The starting design is a minibinder whose two main helices lie against the bacteriophage CI repressor. All outcomes here are predictions drawn from modeled complexes, so neither structures nor binding have been measured.

Target sequence: MTHSIQPNGVPELTLGWRIQMAIDAAGLKQTDLMDYFELSRGTISRWCRDDGVPPKRHQIMQIALMTGVNATWLETGKTPTGGGGGEENTDYGLKVRSSTN

Starting design: SIVRILKRIYIILARRFFRMIQSGASPKEIESLERITLYVYSMRRYYRLLNGEEEEEEEEEEQ

The predicted pose of the binder on its target:
């Protein structure tokens, strides 16, 4: 089942979809990402369709800065709302963001 | 055109969605808006397909 063509179904909120939504809401276009990252349109389009190699973490963070959206949400899809949604008392998120847990 | 109208609606919903996340709205409200936003996006894609356009970034090689 592909995400995105079924009008009767809700697409999955994938990383690529989150990127597309963020740039749309910010009033940007994929070409703005092309220019910033100096990448081809095909690469940006593939990011937005989850096709192939996804953007790296630092690229995701740059997109979040460009668009003003929450970086954690963009990277993971997890909403950091209500002061509690994403916090499991495991923090102190000081654990070095090394991509582990 | 319906495609353009749906795009404007989608943008409005997406901006509201991000404002809700930023302001700490309840998860239930955020989830509801997320679903509606995705639905409108999907409807726009559907109508673009009916009009013979793909969802992909159309290059408009048509000079």
């Amino acid at each position: 089942m592909t995400h995105s063509i079924q009008p009767n179904g809700v697409p999955e909120l994938t990383l690529g979809w989150r990127i597309q939504m963020a740039i749309d809401a910010a009033g940007l276009k994929q070409t703005d990402l092309m220019d910033y990252f100096e990448l081809s349109r095909g690469t940006i389009s593939r990011w937005c369709r989850d096709d192939g190699v996804p953007p790296k973490r630092h690229q995701i963070m740059q997109i979040a800065l460009m668009t003003g959206v929450n970086a954690t949400w963009l990277e993971t899809g997890k909403t950091p709302t209500g002061g509690g949604g994403g916090e499991e008392n495991t923090d102190y998120g000081l654990k070095v963001r090394s991509s582990t847990n | 055109s319906i495609v353009r109208i749906l795009k404007r609606i989608y943008i409005i919903l997406a901006r509201r969605f991000f404002r809700m996340i930023q302001s700490g709205a309840s998860p239930k409200e955020i989830e509801s808006l997320e679903r509606i936003t995705l639905y409108v996006y999907s409807m726009r894609r559907y109508y673009r397909l009916l009009n013979g356009e793909e969802e992909e970034e159309e290059e408009e090689e048509e000079q």

On the binder's first helix, Phe17, Phe18 and Ile21 cover a largely nonpolar target patch around Met21 and Trp73, while Tyr10 hydrogen-bonds to the target's Asp24. On its second helix, Leu38 and Tyr41 rest against the target's Trp17. In the acidic tail, Glu59 forms a salt bridge with the target's Arg41. Every substitution below is in the binder, and each mutant is made from and compared with the current lead, initially this design.

If we introduce I11Y, E34R and Y41L, should we expect the binder to improve? No, expect a steep decline. In the lead, Ile11, Glu34 and Tyr41 touch the target's Asp24, Leu13 and Trp17, respectively. The mutant cannot be placed reliably, so its new contacts are unknown. Reversing a charge and removing an aromatic partner of Trp17 could both be costly, but their effects cannot be separated.

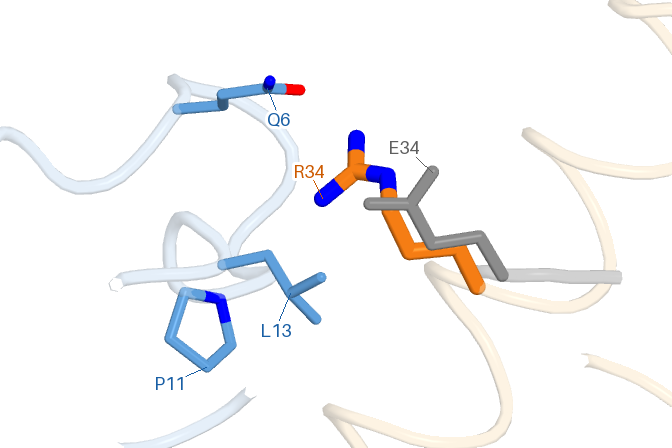
E34R near target Gln6, Pro11 and Leu13, with the old side chain gray, the new one orange and the target's residues blue. Here and below, any dashes link polar atoms that lie close in one sampled model; some don't hold up in repeat predictions, and the text doesn't count them.

Is the mutant with E56D, E57Q and E59F a gain or a loss for binding? Seemingly neither; the prediction is a wash. Position 56 has no stable contact either way, and position 57 loses its faint touch on target Gln30 and Ser45. As the binder shifts, Phe59 gives up the salt bridge to target Arg41 and only grazes Gln30. Exposed salt bridges compete with water, and this one appears to be worth little.

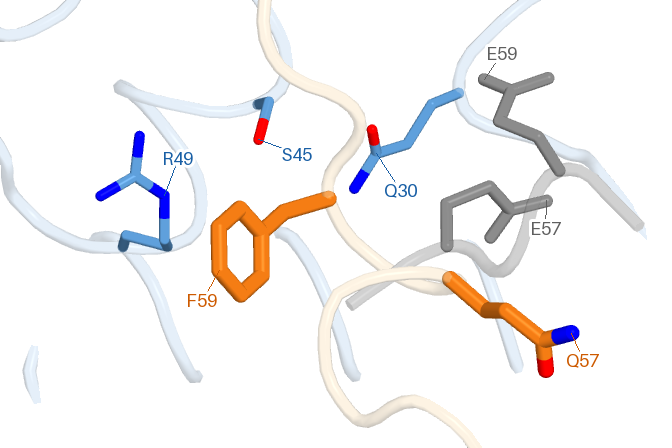
E59F and E57Q near target Gln30, Ser45 and Arg49, with the old binder laid onto the new pose.

Would a mutant carrying R15V, E34V and Y39S bind better or worse than the current lead? Worse; predicted binding drops. Arg15 and Glu34 reach the target's Ala25 and Leu13, and Tyr39 leans on its Val10. All the replacements are shorter and may fail to span those gaps, though no dependable pose emerges to confirm it.

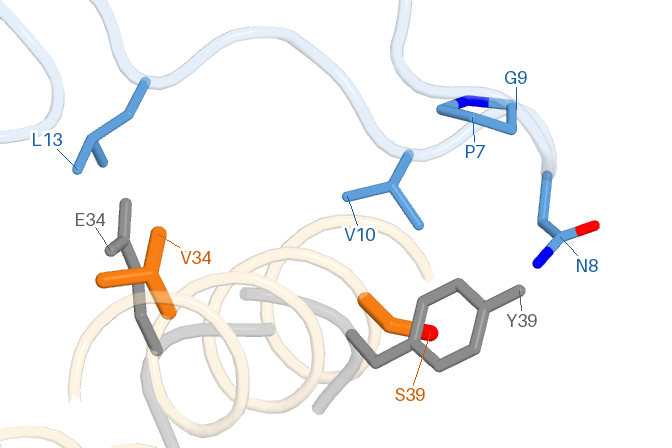
Y39S and E34V near target Asn8, Val10 and Leu13.

After A14N, F18A and I21V, does the binder attach better than before? No, it is predicted to attach far less well, with no convincing placement. The lead's Phe18 nestles among target Met21, Ala22, Ala25, Val69 and Trp73, and its Ile21 meets Trp73 and Pro80. Trimming both probably sacrifices buried nonpolar surface, while Asn14 brings a polar group to where alanine skims target Met21 and Ala25.

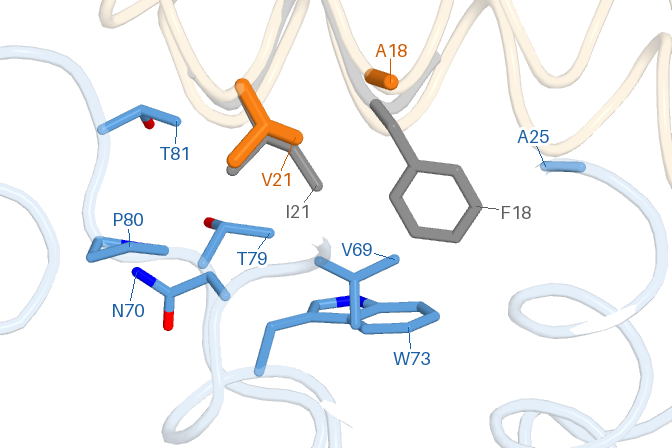
F18A and I21V near target Val69, Trp73 and Pro80, with the mutant laid onto the earlier design's pose.

Should we expect an improvement from R45M, Y46D and E59T? No, expect no meaningful change. Positions 45 and 46, on the second helix, make no lasting contact before or after. The pose moves, and Thr59 merely brushes target Lys29. Once again the salt bridge to Arg41 disappears at no evident cost.

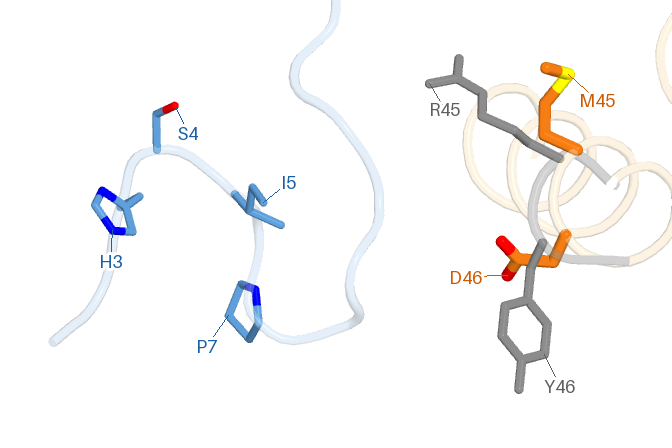
Y46D and R45M near target His3, Ser4, Ile5 and Pro7.

Do A25L, Y41W and S42Y add up to a gain or a loss? They come out about even in the prediction. The binder's loop position 25 stays clear of the target, and Trp41 keeps tyrosine's contact with target Trp17, suggesting that either aromatic ring can serve. Position 42 trades a light touch on target Pro7 and Pro11 for one on Asn8 and Val10. The binder shifts, and its Leu38 lets go of Val10.

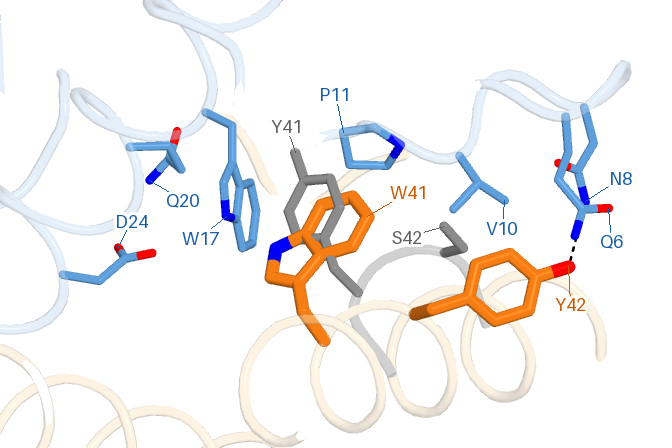
S42Y and Y41W near target Asn8, Val10, Pro11 and Trp17.

Suppose you could order the mutant with R15F, S42M and E57Y: would it bind better or worse? Much worse, according to the prediction, which finds no trustworthy pose. Ser42 and Glu57 hardly engage the target, and both have already changed in neutral mutants. Suspicion therefore falls on Arg15, where a rigid ring replaces the flexible chain lying against target Ala25, although that substitution is not isolated.

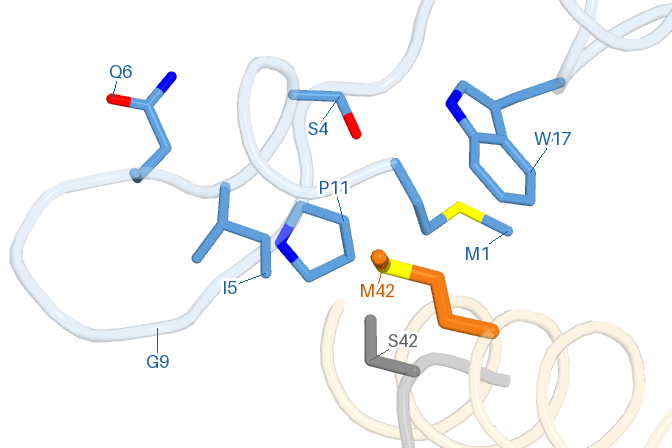
S42M near target Gln6, Pro11 and Trp17.

With Y10W, A14M and I21W, does the binder hold the target better? No, its predicted hold is weaker, and its position becomes uncertain. Tyr10 lies against target Trp17 and Asp24, and tryptophan lacks its hydroxyl for hydrogen bonding. Met14 and Trp21 add bulk facing the target's Met21 and Trp73, respectively. The first helix may simply lack room for so much.

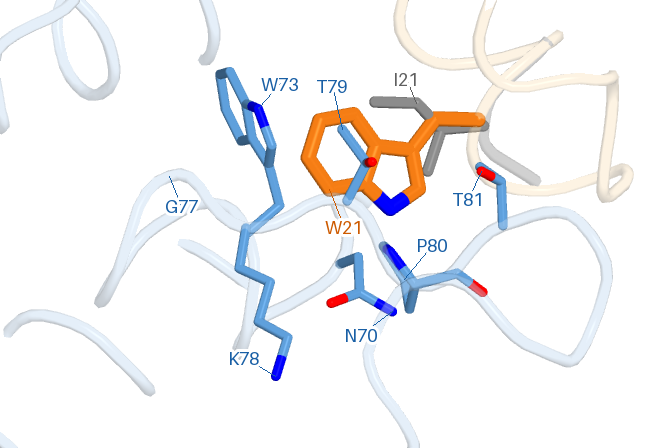
I21W near target Asn70, Trp73 and Pro80, with the mutant laid onto the earlier design's pose.

If we make F17M, F18N and E57A, should binding improve? No, expect a decline. The lead's neighboring phenylalanines both contact target Met21 and Trp73, whereas Glu57 is peripheral. The mutant has no reliable pose to inspect. Methionine at least remains nonpolar, but Asn18 would put a small amide on a greasy patch, making it the likelier culprit.

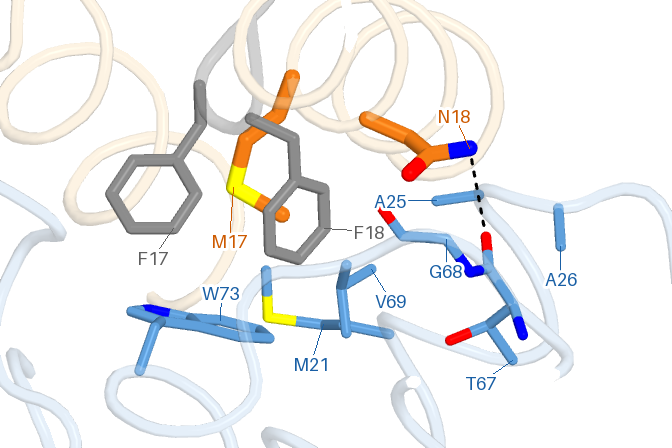
F18N and F17M near target Met21, Ala25, Val69 and Trp73.

Is the combination of Y10I, R15P and Y41V a gain or a loss? Seemingly a heavy loss in predicted binding, with no settled placement. It removes both tyrosine rings that meet target Trp17, along with the hydroxyl available to Asp24. Proline, replacing the arginine beside target Ala25, cannot donate a backbone hydrogen bond and may also distort the first helix.

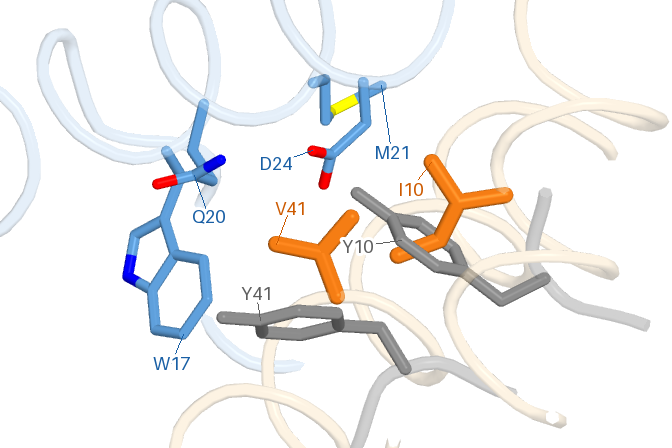
Y10I and Y41V near target Trp17, Gln20, Met21 and Asp24.

Would the mutant with A14E, G24A and Y46A bind better or worse than the current lead? Far worse in the model, which cannot place it securely. Neither Gly24 nor Tyr46 has a regular partner on the target. Ala14, however, sits close to target Met21 and Ala25, where glutamate could be crowded and repelled by nearby Asp24. Losing the loop glycine might also strain the binder's turn.

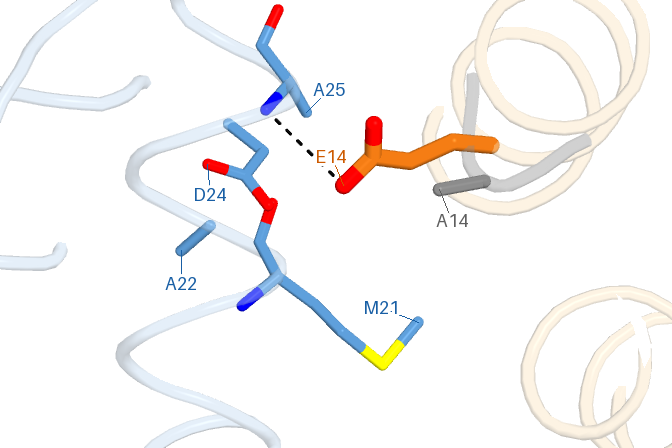
A14E near target Met21, Ala22, Asp24 and Ala25.

After F17M, L38V and E58N, does the binder attach better than before? Yes, it is predicted to attach far better, and this mutant becomes the current lead. Met17 keeps phenylalanine's contact with target Trp73 but releases Met21. Val38 retains target Val10, Leu13 and Trp17 and adds Pro11, while position 58 remains unengaged. As the binder shifts, its Ile21 reaches target Asn70, its Pro27 meets Thr79, and its Glu34 hydrogen-bonds to Trp73. Slimmer nonpolar side chains may let the helices seat more snugly, though no single substitution can take the credit. F17M also appeared in a losing mutant, which strengthens the suspicion against F18N there.

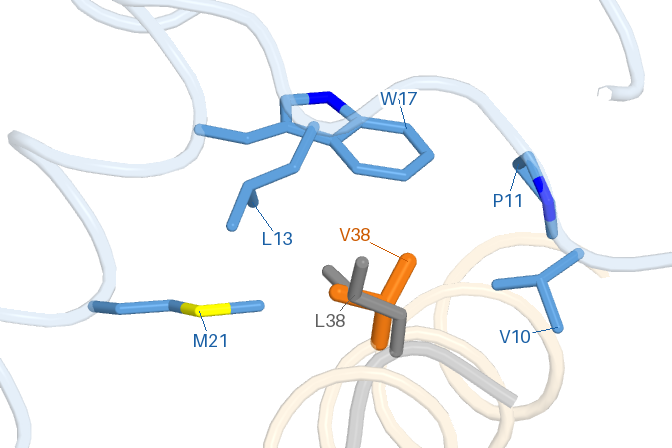
L38V near target Val10, Pro11, Leu13 and Trp17.

Should we expect I21Y, R45Y and E60D to improve this new lead? No, expect a sharp decline. Tyr21 keeps isoleucine's contacts with target Trp73 and Pro80, exchanges Asn70 for Thr79, and adds a hydrogen bond to Trp73. Position 45, which now reaches target Trp17, still does so as tyrosine, and Asp60 drops a faint contact with Lys29. Elsewhere, the binder's Pro27 leaves Thr79, its Val38 leaves Trp17, and its Glu57 loses a salt bridge to Arg49. The larger residue at 21 may gain locally while spoiling the wider fit.

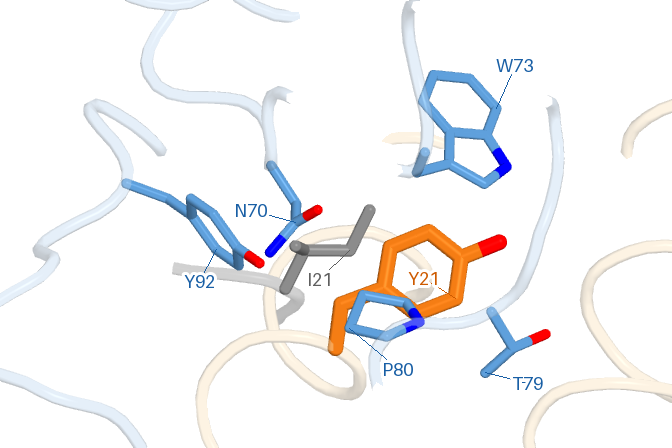
I21Y near target Asn70, Trp73, Thr79 and Pro80.

Do A14L, Y41Q and R45Y amount to a gain or a loss? Seemingly a large loss, as modeled. Where alanine just grazes target Ala25, Leu14 presses against Met21, Asp24 and Ala25. Gln41 keeps target Trp17 but loses tyrosine's contacts with Gln20 and Met21, and Tyr45 slips off Trp17. In the shifted pose, the binder's Met17 and Val38 gain Met21, but Val38 loses Leu13 and Ser42 loses Pro11 and Trp17. Leucine may act as a wedge, which fits the poor showing of every mutant that enlarges position 14.

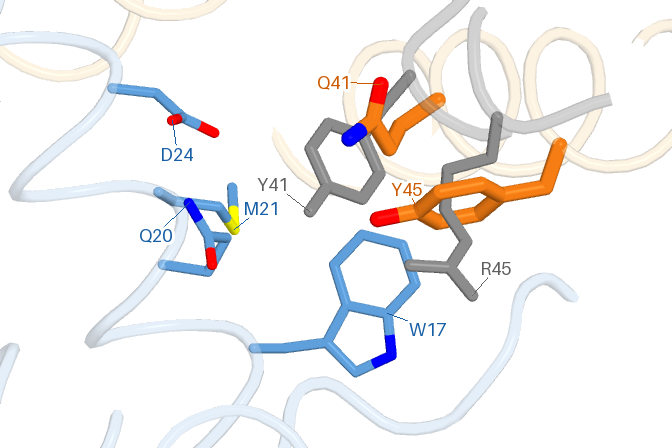
Y41Q and R45Y near target Trp17, Gln20 and Met21.

Would a mutant with Y10D, R15Q and R35I bind better or worse? Much worse; predicted binding falls and no credible pose remains. In the lead, Tyr10 touches target Met21 and hydrogen-bonds to Asp24, Arg15 hydrogen-bonds to the backbone of Ala25, and Arg35 lies against Asn8. Aspartate would face a like charge on Asp24, and the shorter replacements for the arginines may not reach their partners.

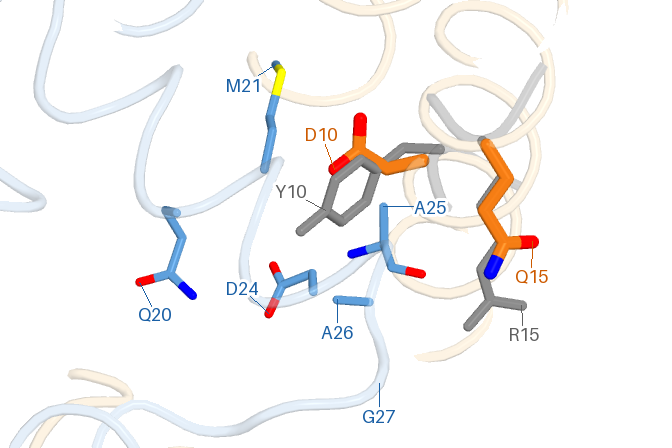
Y10D and R15Q near target Met21, Asp24 and Ala25, with the mutant laid onto the earlier design's pose.

After K7R, Q22N and I30V, does the binder attach better than before? Yes, it is predicted to attach better, and the mutant takes over as lead. Lys7 has no consistent partner, but Arg7 forms a salt bridge with target Asp24. Gln22 only skims target Gly68, whereas Asn22 hydrogen-bonds to its backbone. Val30 loosens isoleucine's contact with target Thr79, which the binder's Ile21 picks up as the pose shifts. Glu57 loses its bridge to target Arg49. The new polar links flanking the nonpolar core plausibly account for the gain.

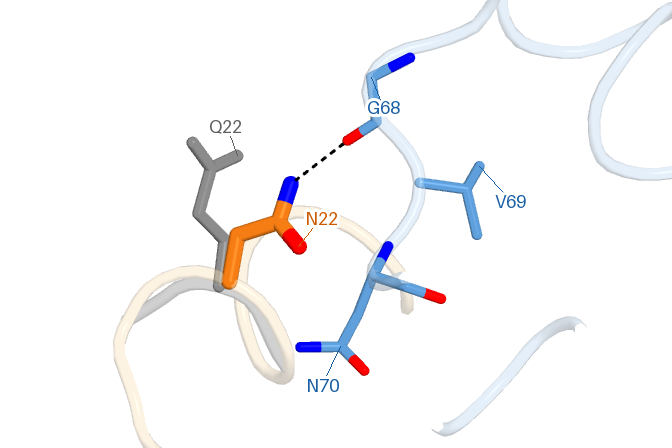
Q22N near target Gly68, Val69 and Asn70.

This mutant is the best design overall, carrying F17M, L38V, E58N, K7R, Q22N and I30V. Its interface is modeled with confidence, and it is predicted to bind far better than the starting design.

Final design: SIVRILRRIYIILARRMFRMINSGASPKEVESLERITVYVYSMRRYYRLLNGEEEEENEEEEQ

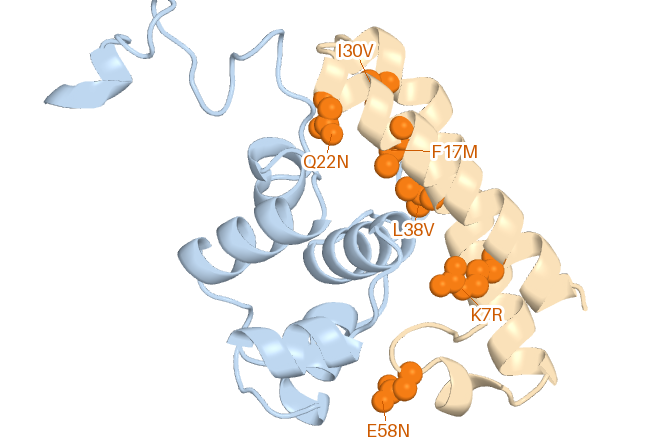
The whole final complex, with the target pale blue, the binder pale orange and the side chains that differ from the start as orange spheres.

For this target, the predictions favor close nonpolar packing around its Trp17, Met21 and Trp73, bordered by well-placed polar groups. Because substitutions come in groups, each preference is an inference. On the binder's first helix, that means a phenylalanine ring at 18, medium-sized nonpolar side chains such as Met17 and Ile21, and a small alanine at 14. On the second, it means a compact valine at 38 and an aromatic ring at 41 against target Trp17. Around the rim, the favored pairings are Arg7 and Tyr10 with target Asp24, Arg15 and Asn22 with the backbones of target Ala25 and Gly68, and Glu34 with target Trp73.

The predictions argue against enlarging position 14, placing large rings at 21, giving up the rings at 18 and 41, replacing Tyr10 or Arg15, and bringing negative charge near the target's Asp24. The binder's acidic tail appears to contribute little.